# Side-chain requirements of a minibinder against RelE/StbE

The site on the bacterial mRNA interferase RelE/StbE poses a mixed chemical problem. An exposed strand edge offers backbone groups for hydrogen bonding, while the adjoining helices and loops mingle nonpolar and charged side chains. A binder must cover this surface without stranding polar groups away from water or a partner.

Variants of a 92-residue minibinder were ranked in turn, each against the current lead from which it was made. All structures and binding outcomes described here came from computational prediction, not measurement.

Target sequence: MIYSISIRQSAVKSLEKIPGPDRLRIIKAIDLLKEHPGAGSILKGEFSGLRRIRVGMYRVVYEIQDNLLTILVVRINHRRDIYR

Starting binder: MSEKERLAEELRELGERLLKRYGKPDKKEKKAYYSAGNFRRNASYAVQAAEKGEKFKANEEDLEFIKNVAKKKKDPEVERFIEIAEKLKELN

Predicted starting complex, target first:
């Protein structure tokens, strides 16, 4: 059975601020998680239990809710890493 | 089958139909897509609560999102989903 996509409202607000072409690429990448829920890197520490994919200059953080067959997208951020 | 159990099952059936209807990306109507999984999530919570004899605790952020979809789509099944969910919140 294929997973469904839920996007937290705060992540939707972030997504709507992103320019159209990048937004469409992010939406497509999120939709692919329906078939490949484990594609993202596993996060550590305070974000334990969450995963991340990179889409161009953006990071999408999500949770796999197996008991609900749902991918919950919790954050979408721009990859600004000026001072590593 | 109790009223709670019957309403929760109706919510589950509606949730899967609405997920199928809105769960694909659409350039014209992105907001319905963003919330499509919320139908399944909250119907699942309702079924689980009914099975355990517990009070249904809807996710209020999800319901607010669904209400916004109802205003834009004028889909009677989205309106019915909300109606059942609100009724289930009042049942013990």
């Amino acid at each position: 059975m294929i997973y469904s996509i839920s996007i937290r409202q705060s992540a939707v607000k972030s997504l709507e601020k992103i320019p159209g072409p990048d937004r469409l690429r992010i939406i497509k990448a999120i939709d692919l998680l329906k078939e490949h829920p484990g594609a993202g890197s596993i996060l550590k520490g305070e974000f334990s239990g969450l995963r991340r994919i990179r889409v161009g200059m953006y990071r999408v953080v999500y949770e796999i809710q197996d008991n609900l067959l749902t991918i919950l997208v919790v954050r979408i951020n721009h990859r600004r890493d000026i001072y590593r | 089958m109790s009223e709670k159990e019957r309403l929760a099952e109706e919510l589950r059936e509606l949730g899967e139909r609405l997920l199928k209807r809105y769960g694909k990306p659409d350039k014209k109507e992105k907001k319905a897509y963003y919330s499509a999984g919320n139908f399944r999530r909250n119907a699942s919570y309702a079924v689980q609560a009914a099975e355990k004899g517990e009070k249904f605790k809807a996710n209020e952020e999800d319901l607010e999102f669904i209400k916004n979809v109802a205003k834009k789509k004028k889909d009677p099944e989205v309106e019915r989903f909300i109606e059942i969910a609100e009724k289930l919140k009042e049942l013990n």

## The strand edge and its borders

The first candidate, E to K at position 61 in binder helix 3, was predicted to impair binding. The glutamate had rested against target Q9 and hydrogen-bonded to its backbone. The variant could not be placed reliably, but lysine cannot accept such a bond and would bring positive charge near target R8.

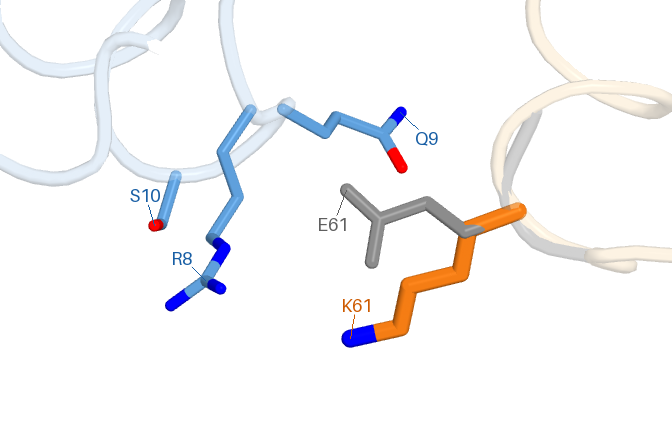
E to K at position 61, overlaid on the earlier pose near target R8 and Q9, with the old side chain gray, the new one orange and target residues blue. Each close-up shows one of several predicted models, with close polar atoms joined by dashes; the text follows the consensus of the predictions, so the two can differ.

R to Q at position 40, in binder helix 2, ranked worse. Arginine had hydrogen-bonded to the backbone of target I2 and L69. No dependable pose emerged, and glutamine was probably too short to bridge those residues.

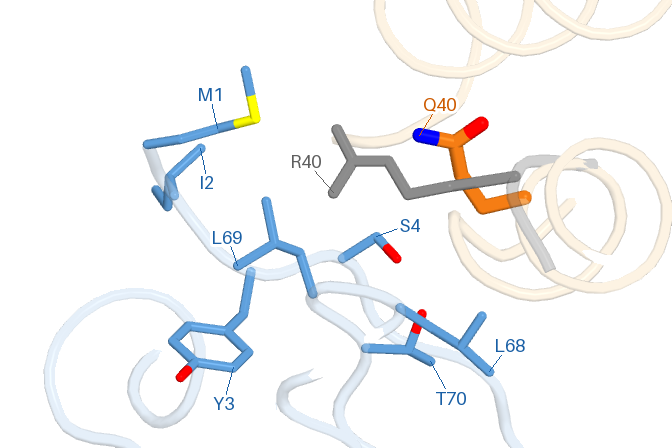
R to Q at position 40, overlaid on the earlier pose near target I2 and L69.

For E to S at position 61, the predicted effect was negative, and the binding mode was uncertain. Because serine adds no positive charge, losing the glutamate's own charge or its reach to target Q9 could explain both results at this position.

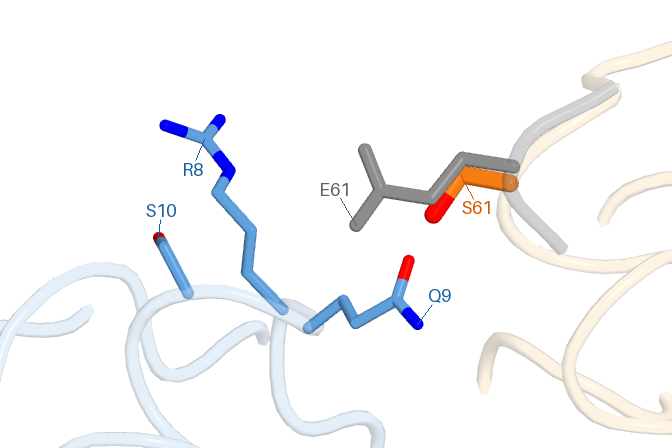
E to S at position 61, overlaid on the earlier pose near target R8 and Q9.

N to L at position 38 was expected to reduce affinity. This helix 2 asparagine had bonded to target S6 through both backbone and side chain. Leucine's side chain cannot hydrogen-bond, which may be why the complex was poorly defined.

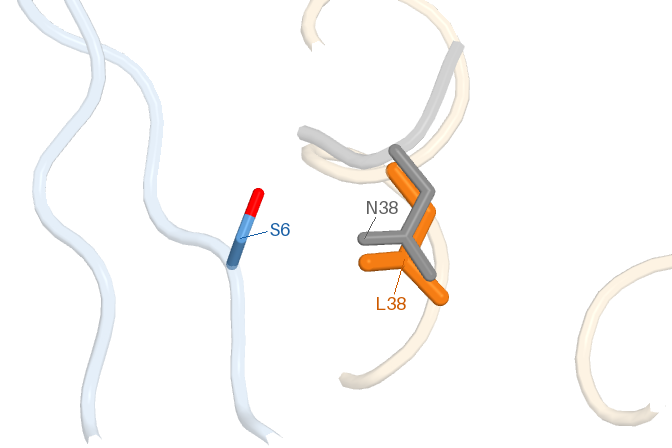
N to L at position 38, beside target S6.

A to T at position 36 with S to L at position 44 ranked worse. The original helix 2 residues had only grazed target I5 and L68, respectively. Without a reliable pose, the contacts did not explain the result or implicate either edit.

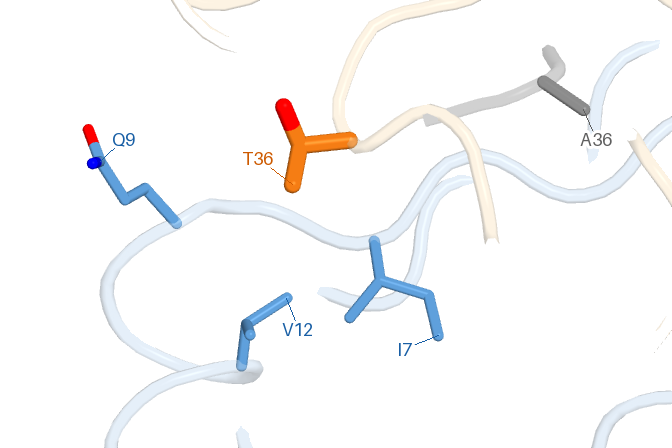
A to T at position 36, overlaid on the earlier pose near target I7, Q9 and V12.

## The helical face

K to M at position 30 with N to L at position 38 left predicted binding about unchanged. Methionine, early in helix 2, kept the contact with target I27 while removing a positive charge near target R23. Binder L38 scarcely reached target S6, and binder R41 lost contact with target T70. Since the position 38 edit alone had ranked worse, methionine probably offset its cost. Neither edit was retained.

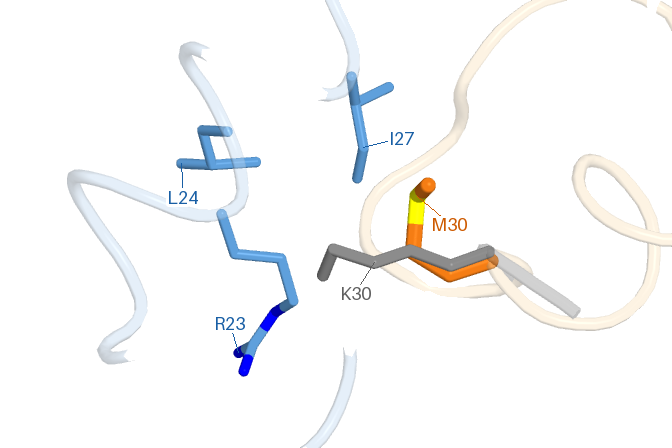
K to M at position 30, beside target R23, L24 and I27.

Y to D at position 34 was predicted to impair binding. This helix 2 tyrosine had nestled against target I7, V12, L15 and I27, with its backbone bonded to that of I7. No clear pose was obtained, but a small, charged side chain would presumably suit this nonpolar patch poorly.

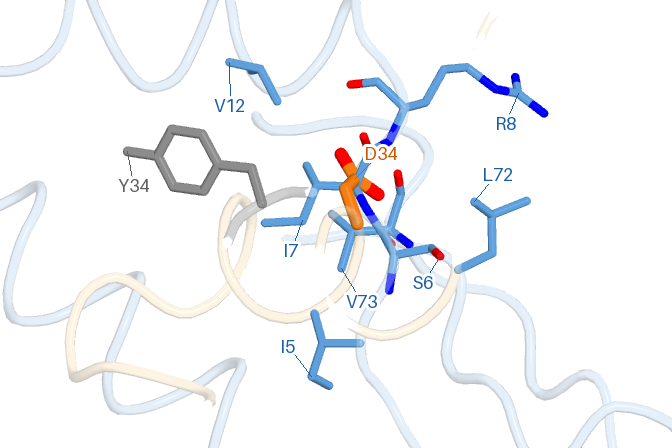
Y to D at position 34, overlaid on the earlier pose near target I7 and V12.

K to L at position 30 was predicted to improve binding greatly. Like lysine, leucine lay against target I27, but it placed no like charge beside target R23. Relief of that repulsion would also fit the apparent benefit of methionine. This candidate became the current lead.

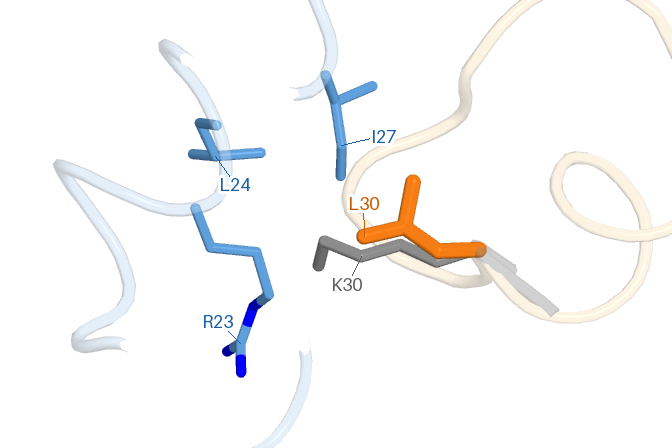
K to L at position 30, beside target R23, L24 and I27.

## The flanking loops

N to D at position 59, in the loop before binder helix 3, ranked far better. Asparagine had made no consistent target contact, whereas aspartate formed a salt bridge with target R8. Binder E61 also paired with R8, and these attractions apparently outweighed binder R41 now lying near that positive charge and losing contact with target L68. The edit was carried forward alongside L30.

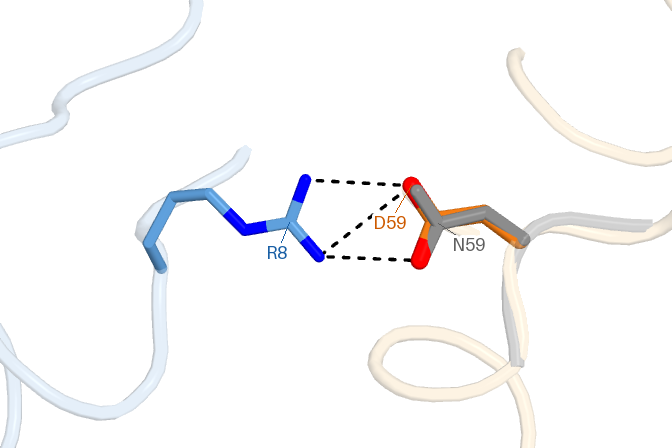
N to D at position 59, beside target R8.

The predicted effect of S to L at position 44 was roughly neutral. Where serine had brushed target L68, leucine covered L68 and L69. Binder R40, R41 and Q48 gained contacts with target S4, L68 and N67, respectively, but binder Y34 lost its backbone bond to target I7. Gains and losses may have cancelled, and the current lead stood.

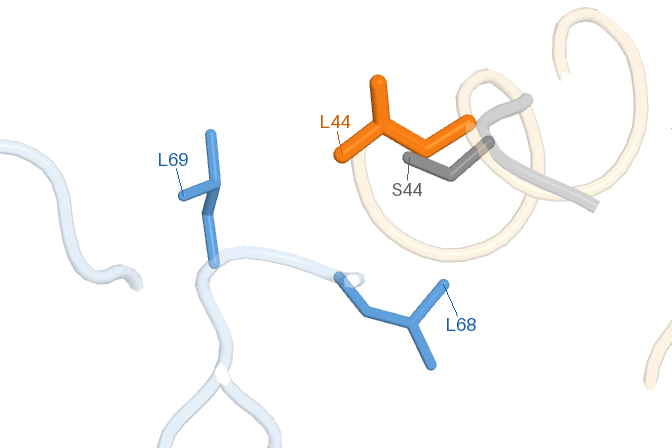
S to L at position 44, beside target L68 and L69.

## The central helix and its neighbours

Y to F at position 34 with R to Y at position 41 ranked far worse. Binder Y34 had occupied the nonpolar patch, while R41 had hydrogen-bonded to target Q65 and leaned on T70. The variant had no trustworthy pose, and the effects of the edits could not be separated.

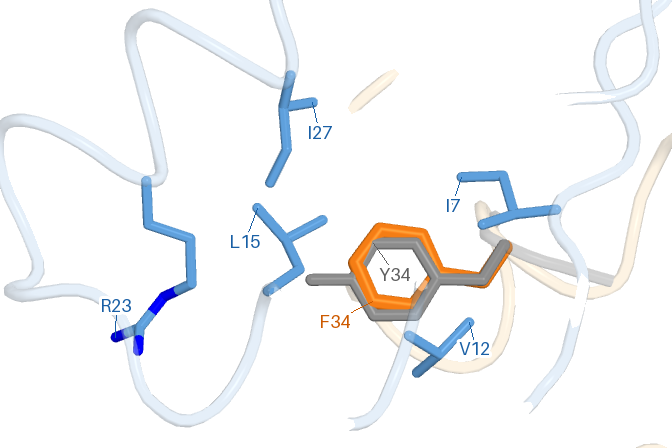
Y to F at position 34, among target I7, V12, L15 and I27.

R to L at position 40 was expected to reduce affinity sharply. Arginine had bonded to the backbone of target I2 and L69 and lain against S4 and L69, whereas leucine held no stable contact. Together with the glutamine result, this suggested a need for a long hydrogen-bond donor.

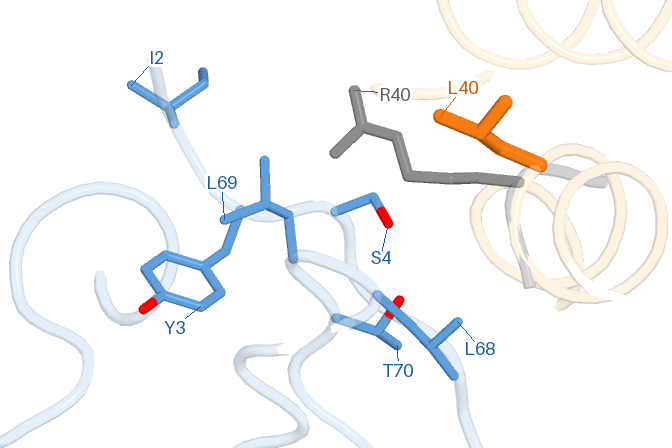
R to L at position 40, near target I2, S4 and L69.

Y to F at position 34 with E to A at position 64 had a negative predicted effect. Phenylalanine preserved the nonpolar contacts but not the backbone bond to target I7, and alanine gave up a marginal contact between helix 3 and target Q9. Either edit could have been responsible.

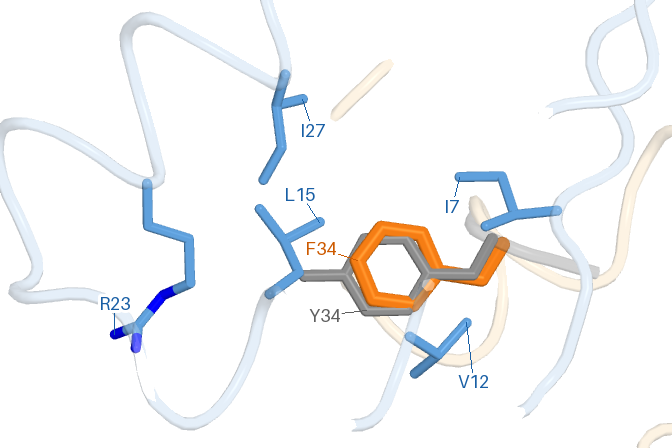
Y to F at position 34, with target I7, V12, L15, R23 and I27.

Y to V at position 33 was predicted to impair binding severely. Tyrosine had spanned target I5, I27 and D31, hydrogen-bonding to the last. The variant's placement was unresolved, plausibly because valine offers neither the broad ring nor the hydroxyl.

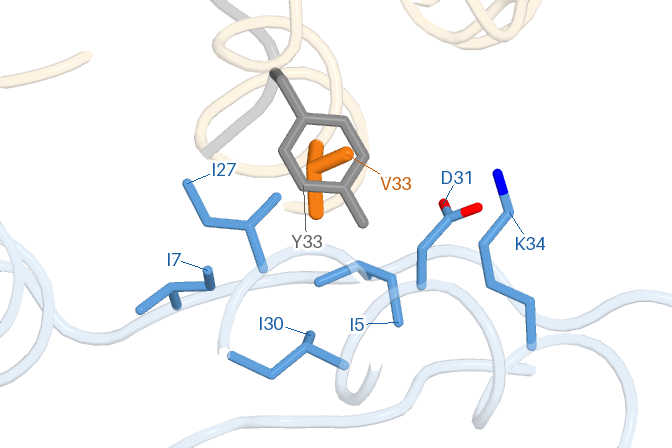
Y to V at position 33, near target I5, I27 and D31.

S to L at position 44 with F to M at position 65 was expected to enhance affinity. Leucine again covered target L68 and L69, with binder R41 meeting L68 and Q48 bonding to the backbone of target N67. In helix 3, phenylalanine had touched target Q9 and V12, while methionine touched only Q9. Binder Y33 and Y34 lost contact with target I5 and I7, respectively. Since leucine alone had been neutral, methionine appeared to help, at least in its company, although the contacts did not show why. Both edits entered the current lead.

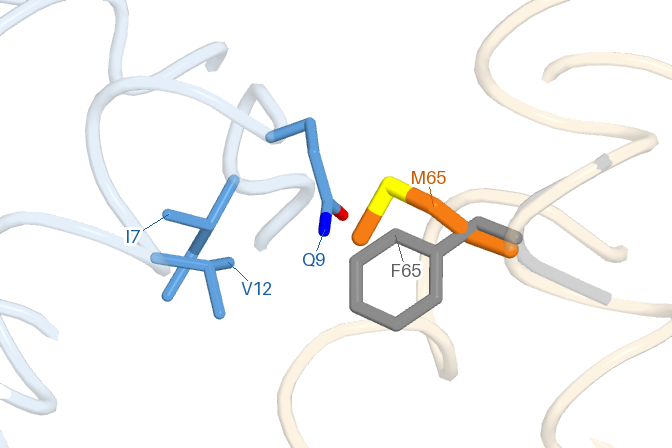
F to M at position 65, near target I7, Q9 and V12.

G to Y at position 37 with R to E at position 40 ranked far worse. Glycine had brought the helix 2 backbone close enough to hydrogen-bond with target I5 and S6. A ring there would probably obstruct that approach, and glutamate cannot donate arginine's bonds to the target backbone. No credible pose was found, and neither explanation was isolated.

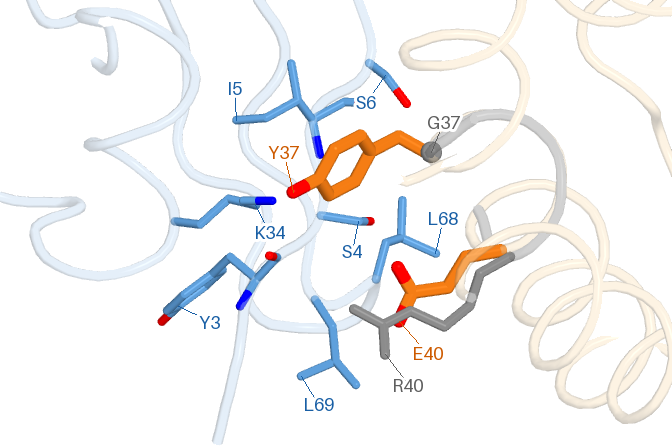
G to Y at position 37 and R to E at position 40, overlaid on the earlier pose near target I5, S6 and L69.

R to L at position 40, now in the presence of binder L44 and M65, had a negative predicted effect. The bonds to target I2 and L69 disappeared, and leucine again found no lasting partner. The added nonpolar contact nearby did not appear to make arginine dispensable.

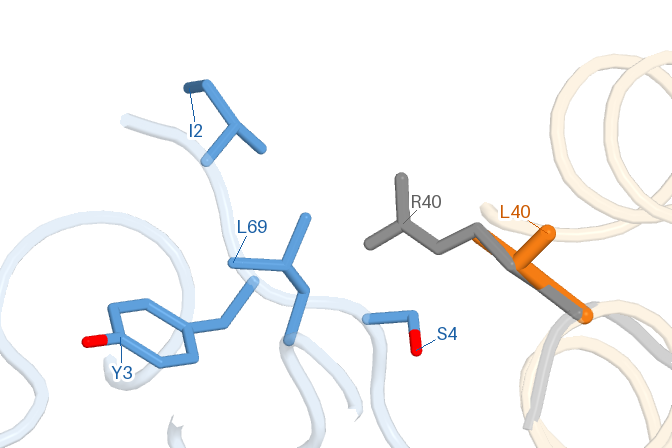
R to L at position 40, with target I2, Y3, S4 and L69.

G to Q at position 37 with E to K at position 61 was expected to reduce affinity greatly. The complex could not be modelled with confidence. Glutamine may have crowded target I5 and S6, while lysine reversed a charge that had paired with target R8. The lysine edit had already ranked worse alone in the starting binder, so glutamine's share remained unknown.

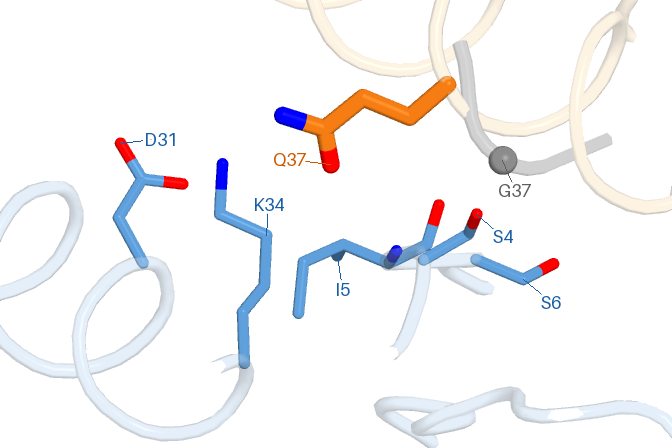
G to Q at position 37, near target S4, I5 and S6.

L to H at position 44 ranked about the same. Histidine kept contact with target L68 but not L69, and binder R40, R41 and Q48 lost contacts along target N67 to L69. In exchange, binder Y33 and Y34 regained target I5 and I7, suggesting a trade between the ends of helix 2. Leucine was retained.

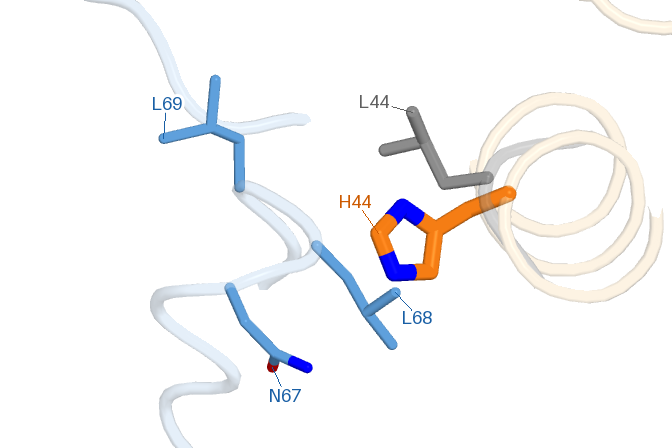
L to H at position 44, beside target N67, L68 and L69.

## The interface as a whole

The best design carried K to L at position 30, S to L at position 44, N to D at position 59 and F to M at position 65. It ranked far better than the start, and its interface was predicted with confidence.

Final binder: MSEKERLAEELRELGERLLKRYGKPDKKELKAYYSAGNFRRNALYAVQAAEKGEKFKADEEDLEMIKNVAKKKKDPEVERFIEIAEKLKELN

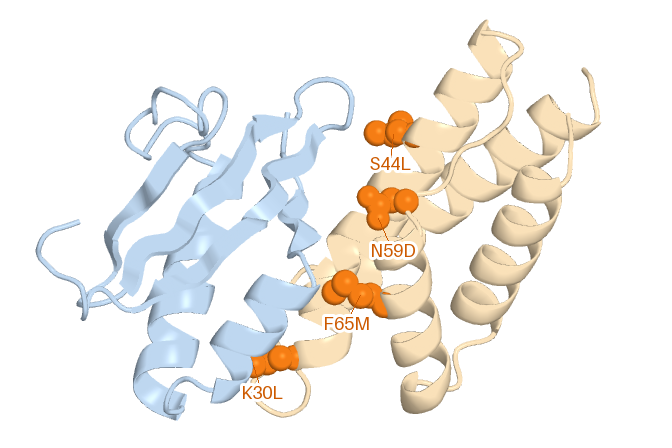
The final complex, with the target pale blue, the binder pale orange and side chains that differ from the start as orange spheres.

The predictions favored an interface carried by binder helix 2, with tyrosines at 33 and 34 over the target's nonpolar patch, asparagine at 38 beside target S6, and arginine at 40 reaching the target backbone. Glycine appeared to suit the close approach at 37, although it was never varied alone. The largest predicted gains were consistent with matching charge: a nonpolar residue at 30 beside target R23 and I27, and aspartate at 59, which joined binder E61 and D62 around target R8. Position 44 tolerated serine, leucine or histidine, and methionine at 65 was favored alongside L44.

The predictions argued against lysine at 30, loss of glutamate at 61, small replacements for either tyrosine, shorter side chains at 40 and, less certainly, bulk at 37.